# A nanobody against ribosomal protein L15, substitution by substitution

The starting design was a 119-residue nanobody seated against a helical patch and the neighbouring loops of 50S ribosomal protein L15 from Betaproteobacteria. All structures and changes in binding described here were computed, and none was measured experimentally.

Target sequence: MTRERNFEVRLTELERLPIDEIDLLALQAAGVVPGAALAAKVILSGAITRKVTLRGVGATKGARAAIEAAGGSVTE

Starting design: QVQLQESGGGLVQSGGSLRLSCAASRNDFSFFAMGWYRQAPGNQRELVASILSDGEAFYVDSVKGRFTISRDIAENTVYLQMNSLNPEDTAVYYCKGVSIRGDRSYNYWGKGTQVTVSS

In silico complex, binder last:
């Protein structure tokens, strides 16, 4: 049995955070992922309308496009 | 104005140990999630260890069992004990603190301390 270490994060969850630079520590601090999370990946679910910068957090092809369209960036 | 200052880096032989410190200078960081990141030349900065406000610690697989993150609330300081170092641990190590309280966030980076592990 494999413990869940990789977590999906919705665009809507990013939109609601009061922080622009989003990395794994920020997601842990906000309670969006558990502290045991080894990785997070943003999926195309909901919308993002503000500029955010993902650092060390992945994104699906669609989620990356949405983040970049709002002026943000993804650096894995 | 620097809120977080790392120290304790240096040159060490493979198999050796170092202890990094991250002192907070102005604000009480007891409510913060604190983490150590590292960046090797040509690579992205990566989280290697974190300690949440409740004291629970987490590690990436590559350092688990070798690195220990801890905090001293009275000294407002976070430590990274690094044992069994190997050349692949060579990087600039950065301390980071994050607090999200209501609709506000606080996000501070240290300036980094170089760790070099020779073979």
């Amino acid at each position: 049995m494999t413990r869940e270490r990789n977590f999906e994060v919705r665009l809507t969850e990013l939109e609601r955070l009061p922080i622009d630079e989003i990395d794994l520590l920020a997601l842990q601090a906000a309670g969006v992922v558990p502290g045991a999370a080894l990785a997070a990946k943003v999926i195309l679910s909901g919308a993002i309308t503000r500029k955010v910068t993902l650092r060390g957090v992945g994104a699906t092809k669609g989620a990356r496009a949405a983040i970049e369209a709002a002026g943000g960036s993804v650096t894995e | 104005q620097v809120q977080l200052q790392e120290s304790g880096g240096g040159l060490v032989q493979s198999g050796g140990s170092l202890r990094l410190s991250c002192a907070a200078s102005r604000n009480d960081f007891s409510f913060f999630a604190m983490g150590w990141y590292r960046q090797a030349p040509g690579n992205q900065r990566e989280l290697v260890a974190s300690i949440l406000s409740d004291g629970e610690a987490f590690y990436v697989d590559s350092v688990k069992g070798r690195f220990t993150i801890s905090r001293d609330i009275a000294e407002n300081t976070v430590y990274l004990q690094m044992n069994s170092l190997n050349p692949e641990d060579t990087a600039v190590y950065y301390c980071k603190g994050v607090s999200i309280r209501g609709d506000r966030s606080y996000n501070y980076w240290g300036k980094g301390t170089q760790v070099t592990v020779s073979s």

Numbering runs sequentially along each chain and follows no antibody scheme. Binder A33, Y37, L47 and V98 covered the target's helical L24, L25, A26 and A29. Beside this nonpolar patch, target D23 formed a salt bridge with binder K96 and a hydrogen bond with Y37, while target Q28 hydrogen-bonded to binder S50.

On one flank, CDR3 residues I100, S105 and N107 met target P18, I19, E21 and A30. On the other, CDR2 residue F58 lay against target G35 and A36. From the framework, D61 paired with target R5 and Q44 touched target E76. Each substitution was made on the best design so far, called the reference.

## S to G at position 105

Changing S to G at position 105, in CDR3, strengthened the modelled interaction. Serine had rested against target P18 and I19 and hydrogen-bonded to the P18 backbone. Glycine gave up that packing and bonded to P18 backbone to backbone, while binder N107 gained a hydrogen bond to the backbone of target E21. Removing the side chain may have let the two main chains fit together more comfortably. This design became the reference.

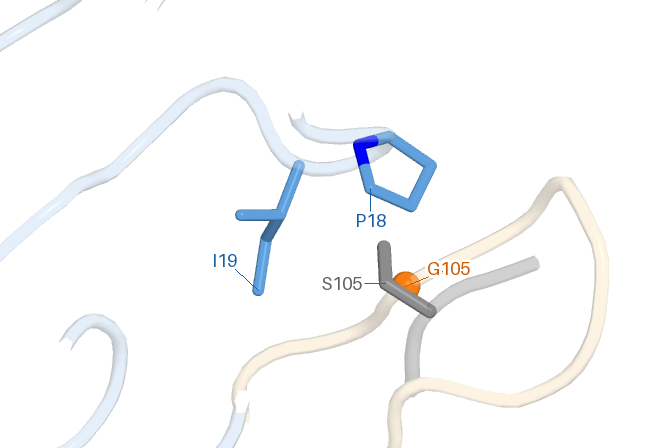
S to G at position 105 beside target P18 and I19, with the old side chain in gray, the new residue in orange and target residues in blue. In every panel, a dashed line is a polar contact in that particular model; the discussion ignores those that don't recur across predictions.

## K to R at position 96

With K to R at position 96, in CDR3, predicted binding was about the same. Arginine preserved the salt bridge to target D23 and reached the E21 backbone, but lost lysine's packing against L25. Elsewhere, binder L52 gained contact with target Q28 and G35, while binder S50 lost its hydrogen bond to Q28. With the positive charge intact, these and other shifts apparently balanced out. Lysine was retained.

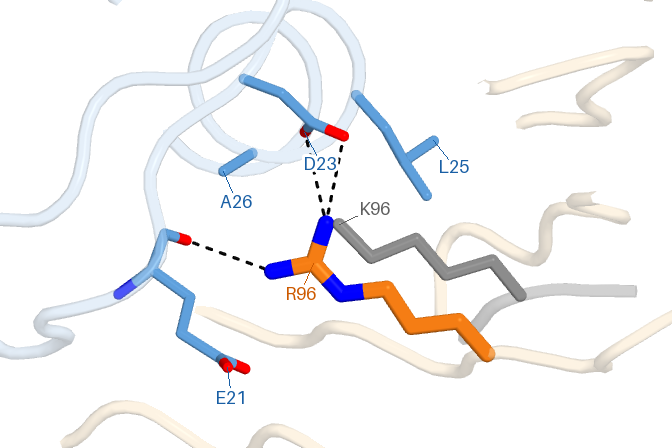
K to R at position 96, with target E21, D23, L25 and A26.

## L to P at position 52

The design with L to P at position 52, in CDR2, scored below the reference. Leucine had only grazed target Q28 and G35, and proline made no consistent contact. Binder F58 shifted from target G35 to L38, and binder Y37 lost its packing on target L25. Proline's constrained backbone may have disturbed the surrounding binding surface.

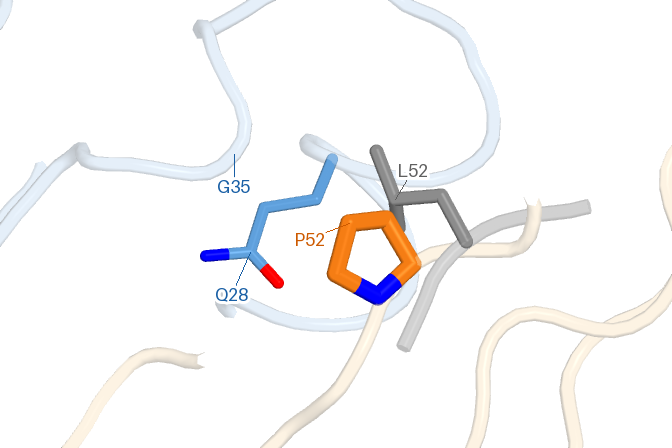
L to P at position 52, near target Q28 and G35.

## G to W at position 35

G to W at position 35, in the binder's CDR1, brought a large predicted loss. Glycine had been in marginal contact with target L25, and the tryptophan variant could not be placed reliably on the target. A likely explanation is that the indole filled space needed by the target helix.

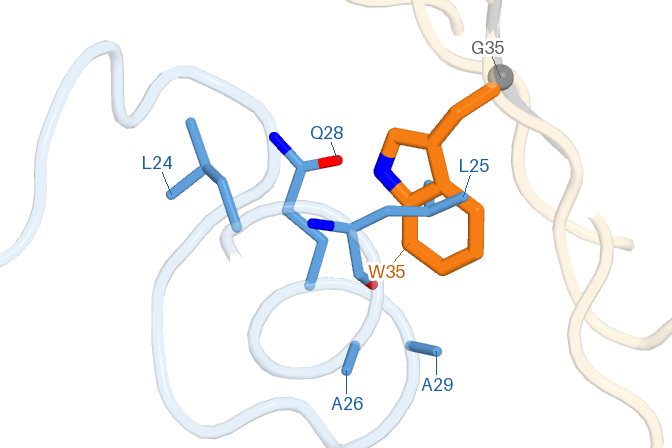
G to W at position 35, overlaid on the reference pose with target L24, L25, A26, Q28 and A29.

## S to I at position 50

The modelled interaction became much weaker with S to I at position 50, in CDR2. Serine had hydrogen-bonded to target Q28, whereas isoleucine yielded no dependable binding arrangement. Its branched side chain both removed the hydroxyl and added bulk, and either could have contributed.

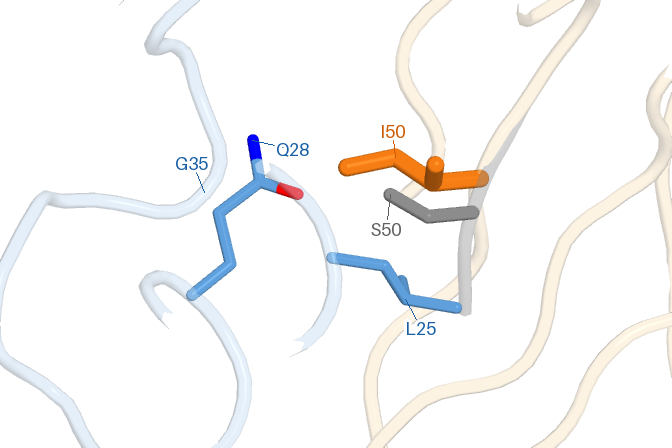
S to I at position 50, with target L25, Q28 and G35.

## G to L at position 105

A design carrying G to L at position 105 was predicted to bind far worse. Leucine kept the backbone hydrogen bond to target P18 and added packing against P18, I19 and A30. However, binder I100 lost contact with target P18, V98 with target A26, and Q44 its bond to the target E76 backbone. The new side chain seems to have won its contacts at the expense of existing ones.

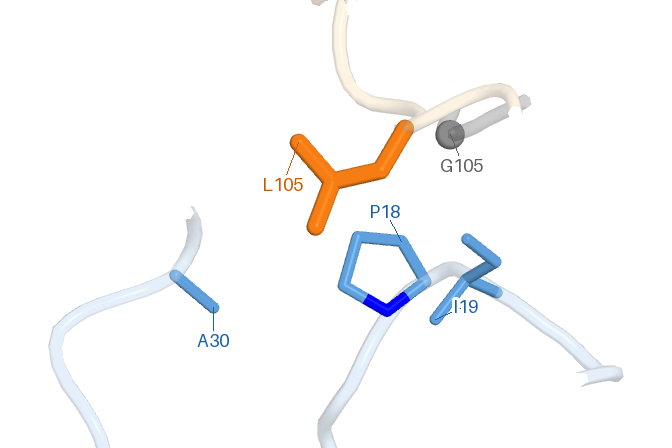
G to L at position 105, among target P18, I19 and A30.

## G to I at position 102

G to I at position 102, in CDR3, left predicted binding essentially unchanged. Both residues merely skirted target P18, although binder I100 picked up contact with target I19. The position appeared too peripheral for a larger nonpolar group to matter, and glycine stayed.

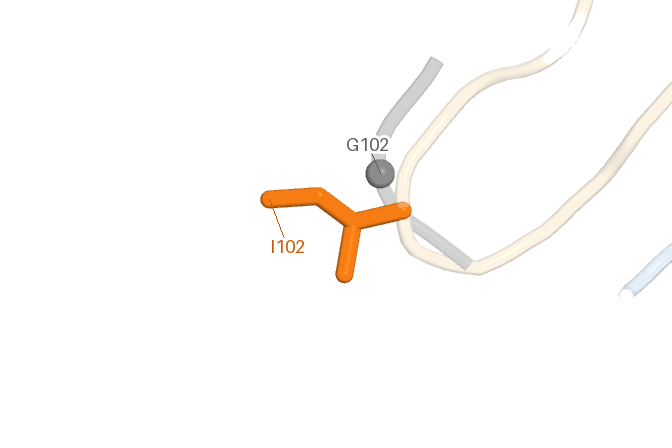
G to I at position 102, with no target residue near enough to be drawn.

## K to D at position 96

After K to D at position 96, the design scored far below the reference. Lysine had paired with target D23 and lain against L25, but aspartate gave no trustworthy model of the complex. The reversal probably replaced attraction with repulsion between carboxylates, consistent with the earlier tolerance of arginine.

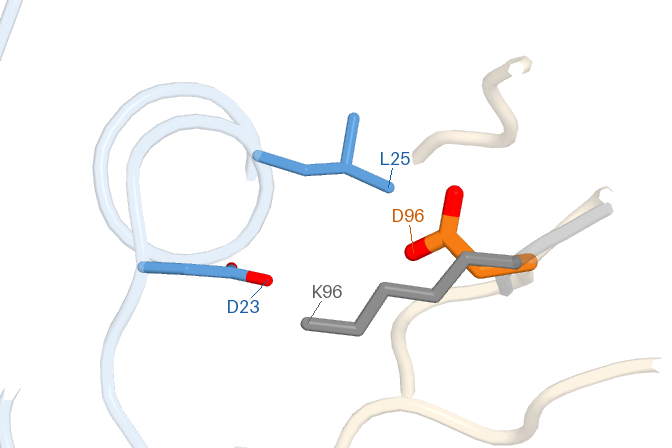
K to D at position 96, overlaid on the reference pose with target D23 and L25.

## L to F at position 52

The modelled interface deteriorated sharply with L to F at position 52. Phenylalanine pressed against target Q28, A29 and G35, where leucine had made little contact. Meanwhile, binder S50 lost its hydrogen bond to Q28, and V98 and I100 lost their packing on target A26 and P18, respectively. The ring may have acted as a wedge, altering how the whole helix sat.

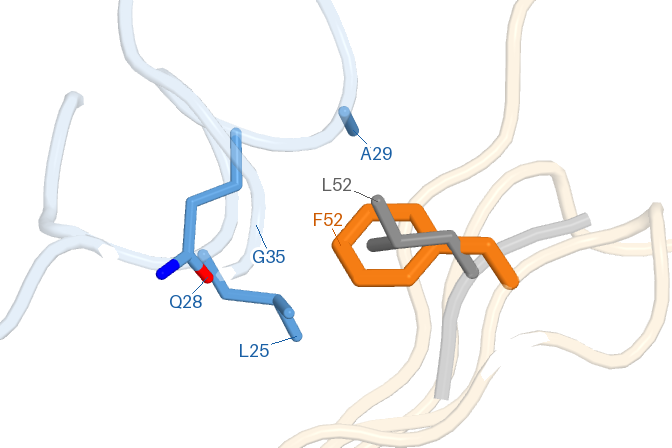
L to F at position 52, with target L25, Q28, A29 and G35.

## Y to R at position 106

Y to R at position 106, in CDR3, scored about level with the reference. Each side chain only brushed target I19, and no other contacts changed. The added charge apparently found no partner, and the substitution was not carried forward.

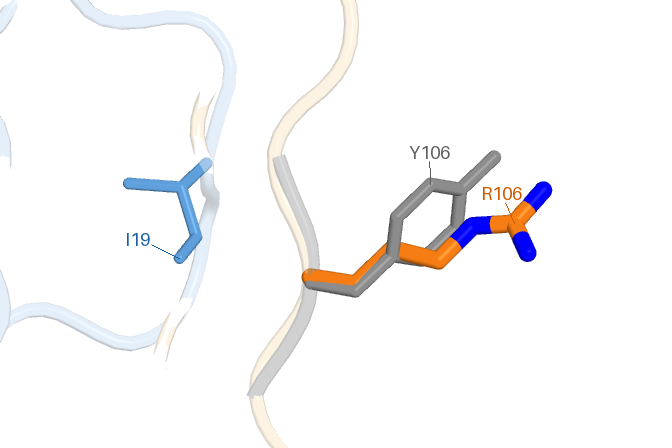
Y to R at position 106, near target I19.

## F to Y at position 58

Changing F to Y at position 58, in CDR2, produced a predicted gain. Tyrosine lay against target G35 and A36 as phenylalanine had, a flat ring suiting these small residues, and binder L52 now packed against target Q28. No hydrogen bond from the new hydroxyl to the target appeared, so the contacts explained the gain only in part. This design, with G105 and Y58, became the reference.

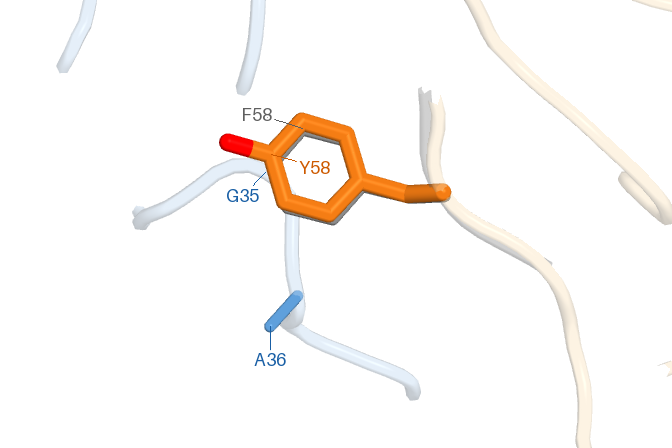
F to Y at position 58, beside target G35 and A36.

## A to M at position 33

A to M at position 33, in CDR1, greatly weakened the modelled interaction. Alanine had touched target A29, and methionine extended to L25 and Q28 as well. Binder S50 and L52 both lost their interactions with Q28, and framework V60 lost contact with target L38. The longer side chain probably crowded a region that alanine already filled adequately.

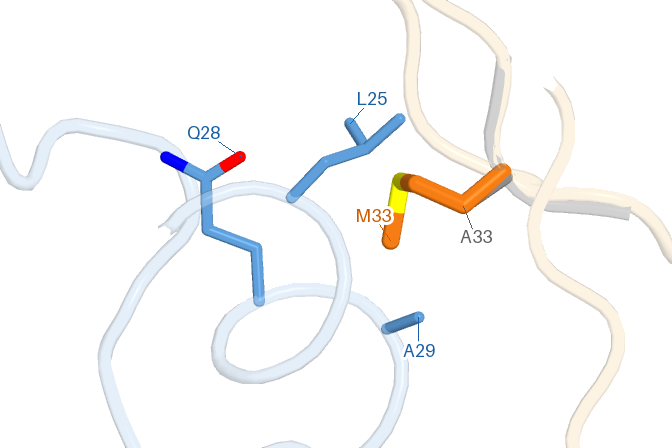
A to M at position 33, with target L25, Q28 and A29.

## G to V at position 105

With G to V at position 105, the nanobody was predicted to bind worse. Valine contacted target P18 and I19 but lacked the main-chain hydrogen bond to P18. Binder N107 switched from the backbone of target E21 to its side chain, while V98 and I100 lost contact with target A26 and A29, respectively. Added packing again seemed a poor exchange for the fit that glycine allowed.

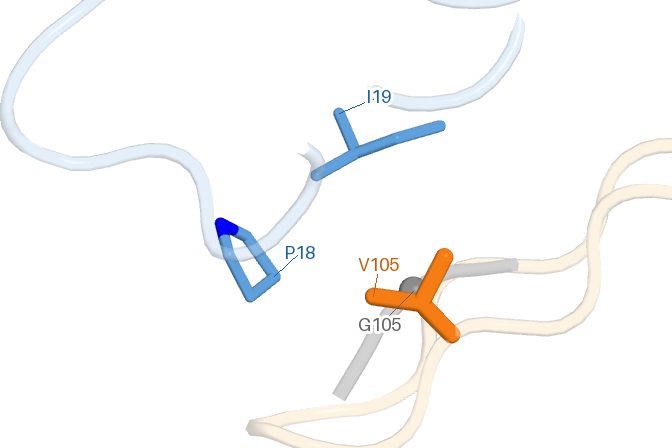
G to V at position 105, beside target P18 and I19.

## Y to M at position 106

There was no appreciable predicted change from Y to M at position 106. Methionine, like tyrosine, hardly reached target I19, and the other contacts held. Together with the arginine design, this suggested that the side chain contributed little to the interface. Tyrosine remained.

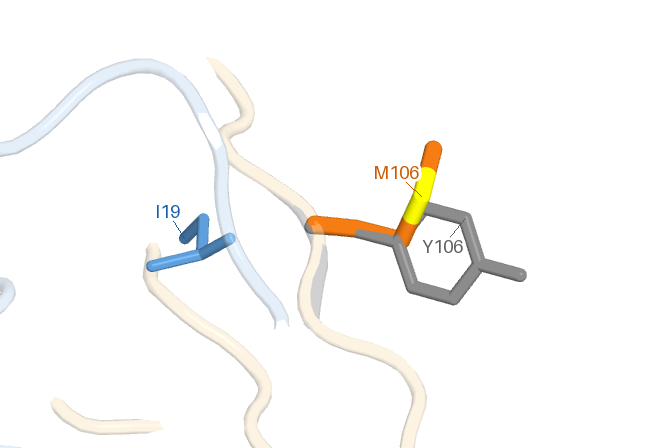
Y to M at position 106, near target I19.

## S to F at position 50

S to F at position 50 caused a large predicted loss. The ring contacted target L25, Q28 and G35 in place of serine's hydrogen bond to Q28. Binder L47, L52 and V60 lost their packing against target L24, Q28 and L38, respectively. As with isoleucine, a larger nonpolar residue seemed ill suited to a confined spot facing a glutamine amide.

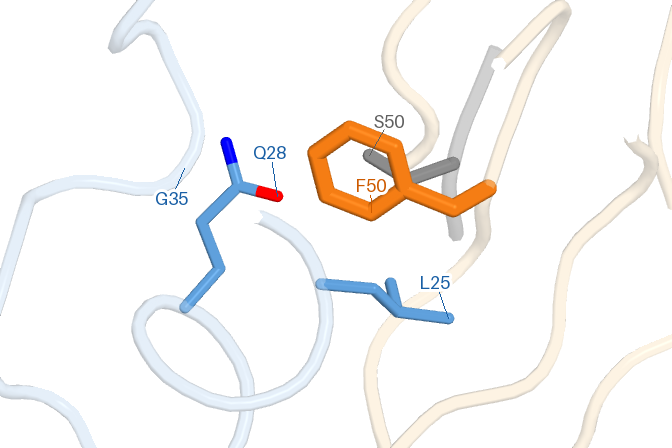
S to F at position 50, with target L25, Q28 and G35.

## G to Y at position 35

The design with G to Y at position 35 of the binder scored far below the reference. Glycine had sat just within reach of target L25, and with tyrosine no convincing complex emerged. The parallel with tryptophan suggested that glycine's value lay in the room it left.

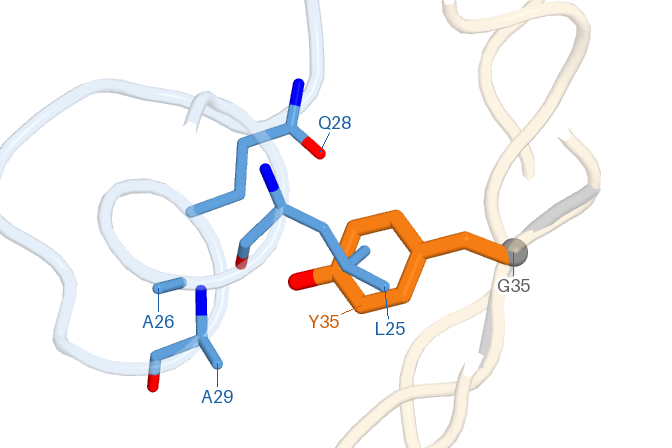
G to Y at position 35, overlaid on the reference pose with target L25, A26, Q28 and A29.

## G to L at position 105, alongside Y58

When G to L at position 105 was repeated on the reference containing Y58, the modelled interface deteriorated. Leucine again kept the backbone bond to target P18 and packed against P18 and I19. Binder V98 and I100 again lost contact with target A26 and P18, and L52 came away from target Q28. The recurring pattern suggested that leucine competed with I100 for the surface of P18.

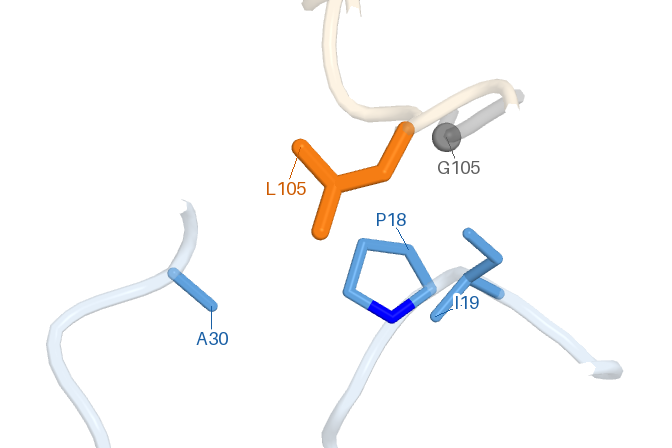
G to L at position 105, with target P18, I19 and A30.

## The design with S to G at position 105 and F to Y at position 58

The best design overall combined S to G at position 105 with F to Y at position 58. It was predicted to bind far better than the starting design, and its interface was modelled with confidence.

Final design: QVQLQESGGGLVQSGGSLRLSCAASRNDFSFFAMGWYRQAPGNQRELVASILSDGEAYYVDSVKGRFTISRDIAENTVYLQMNSLNPEDTAVYYCKGVSIRGDRGYNYWGKGTQVTVSS

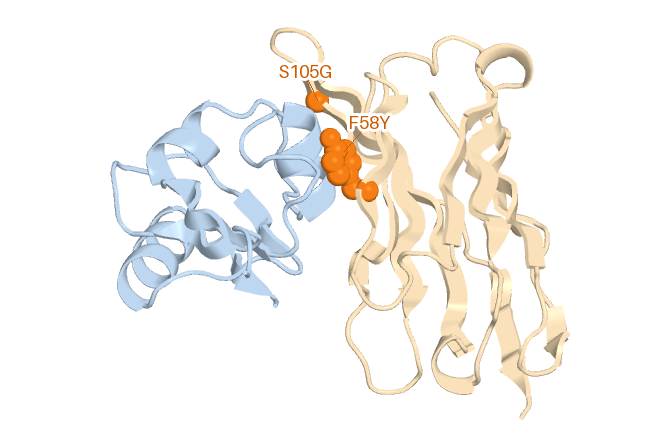
The whole final complex, with the target in pale blue, the binder in pale orange and the substituted positions 58 and 105 as orange spheres.

## What the predictions favored

The predictions favored a binder that left room for the target helix. Binder A33, Y37, L47, V98 and I100 supplied nonpolar packing, with small residues at positions 33, 35 and 50, the last offering a hydroxyl to target Q28. Target D23 called for a positive charge at binder position 96, either lysine or arginine, and also held a hydrogen bond with Y37.

On the flanks, the models preferred glycine at position 105, with G105 and N107 bonding to the backbone of target P18 and E21, and tyrosine at position 58 over target G35 and A36. Leucine suited position 52 better than proline or phenylalanine. Positions 102 and 106 tolerated the substitutions tried, without benefit. Framework D61 kept its salt bridge with target R5, while binder K64 sat near the similarly charged target R3 and R5, a possible repulsion that went untested.

The changes to avoid, by these predictions, were an acidic residue at position 96, proline at 52, and added bulk at 33, 35, 50, 52 or 105. Larger side chains there often gained contacts of their own while established ones disappeared, and the modelled interaction became weaker.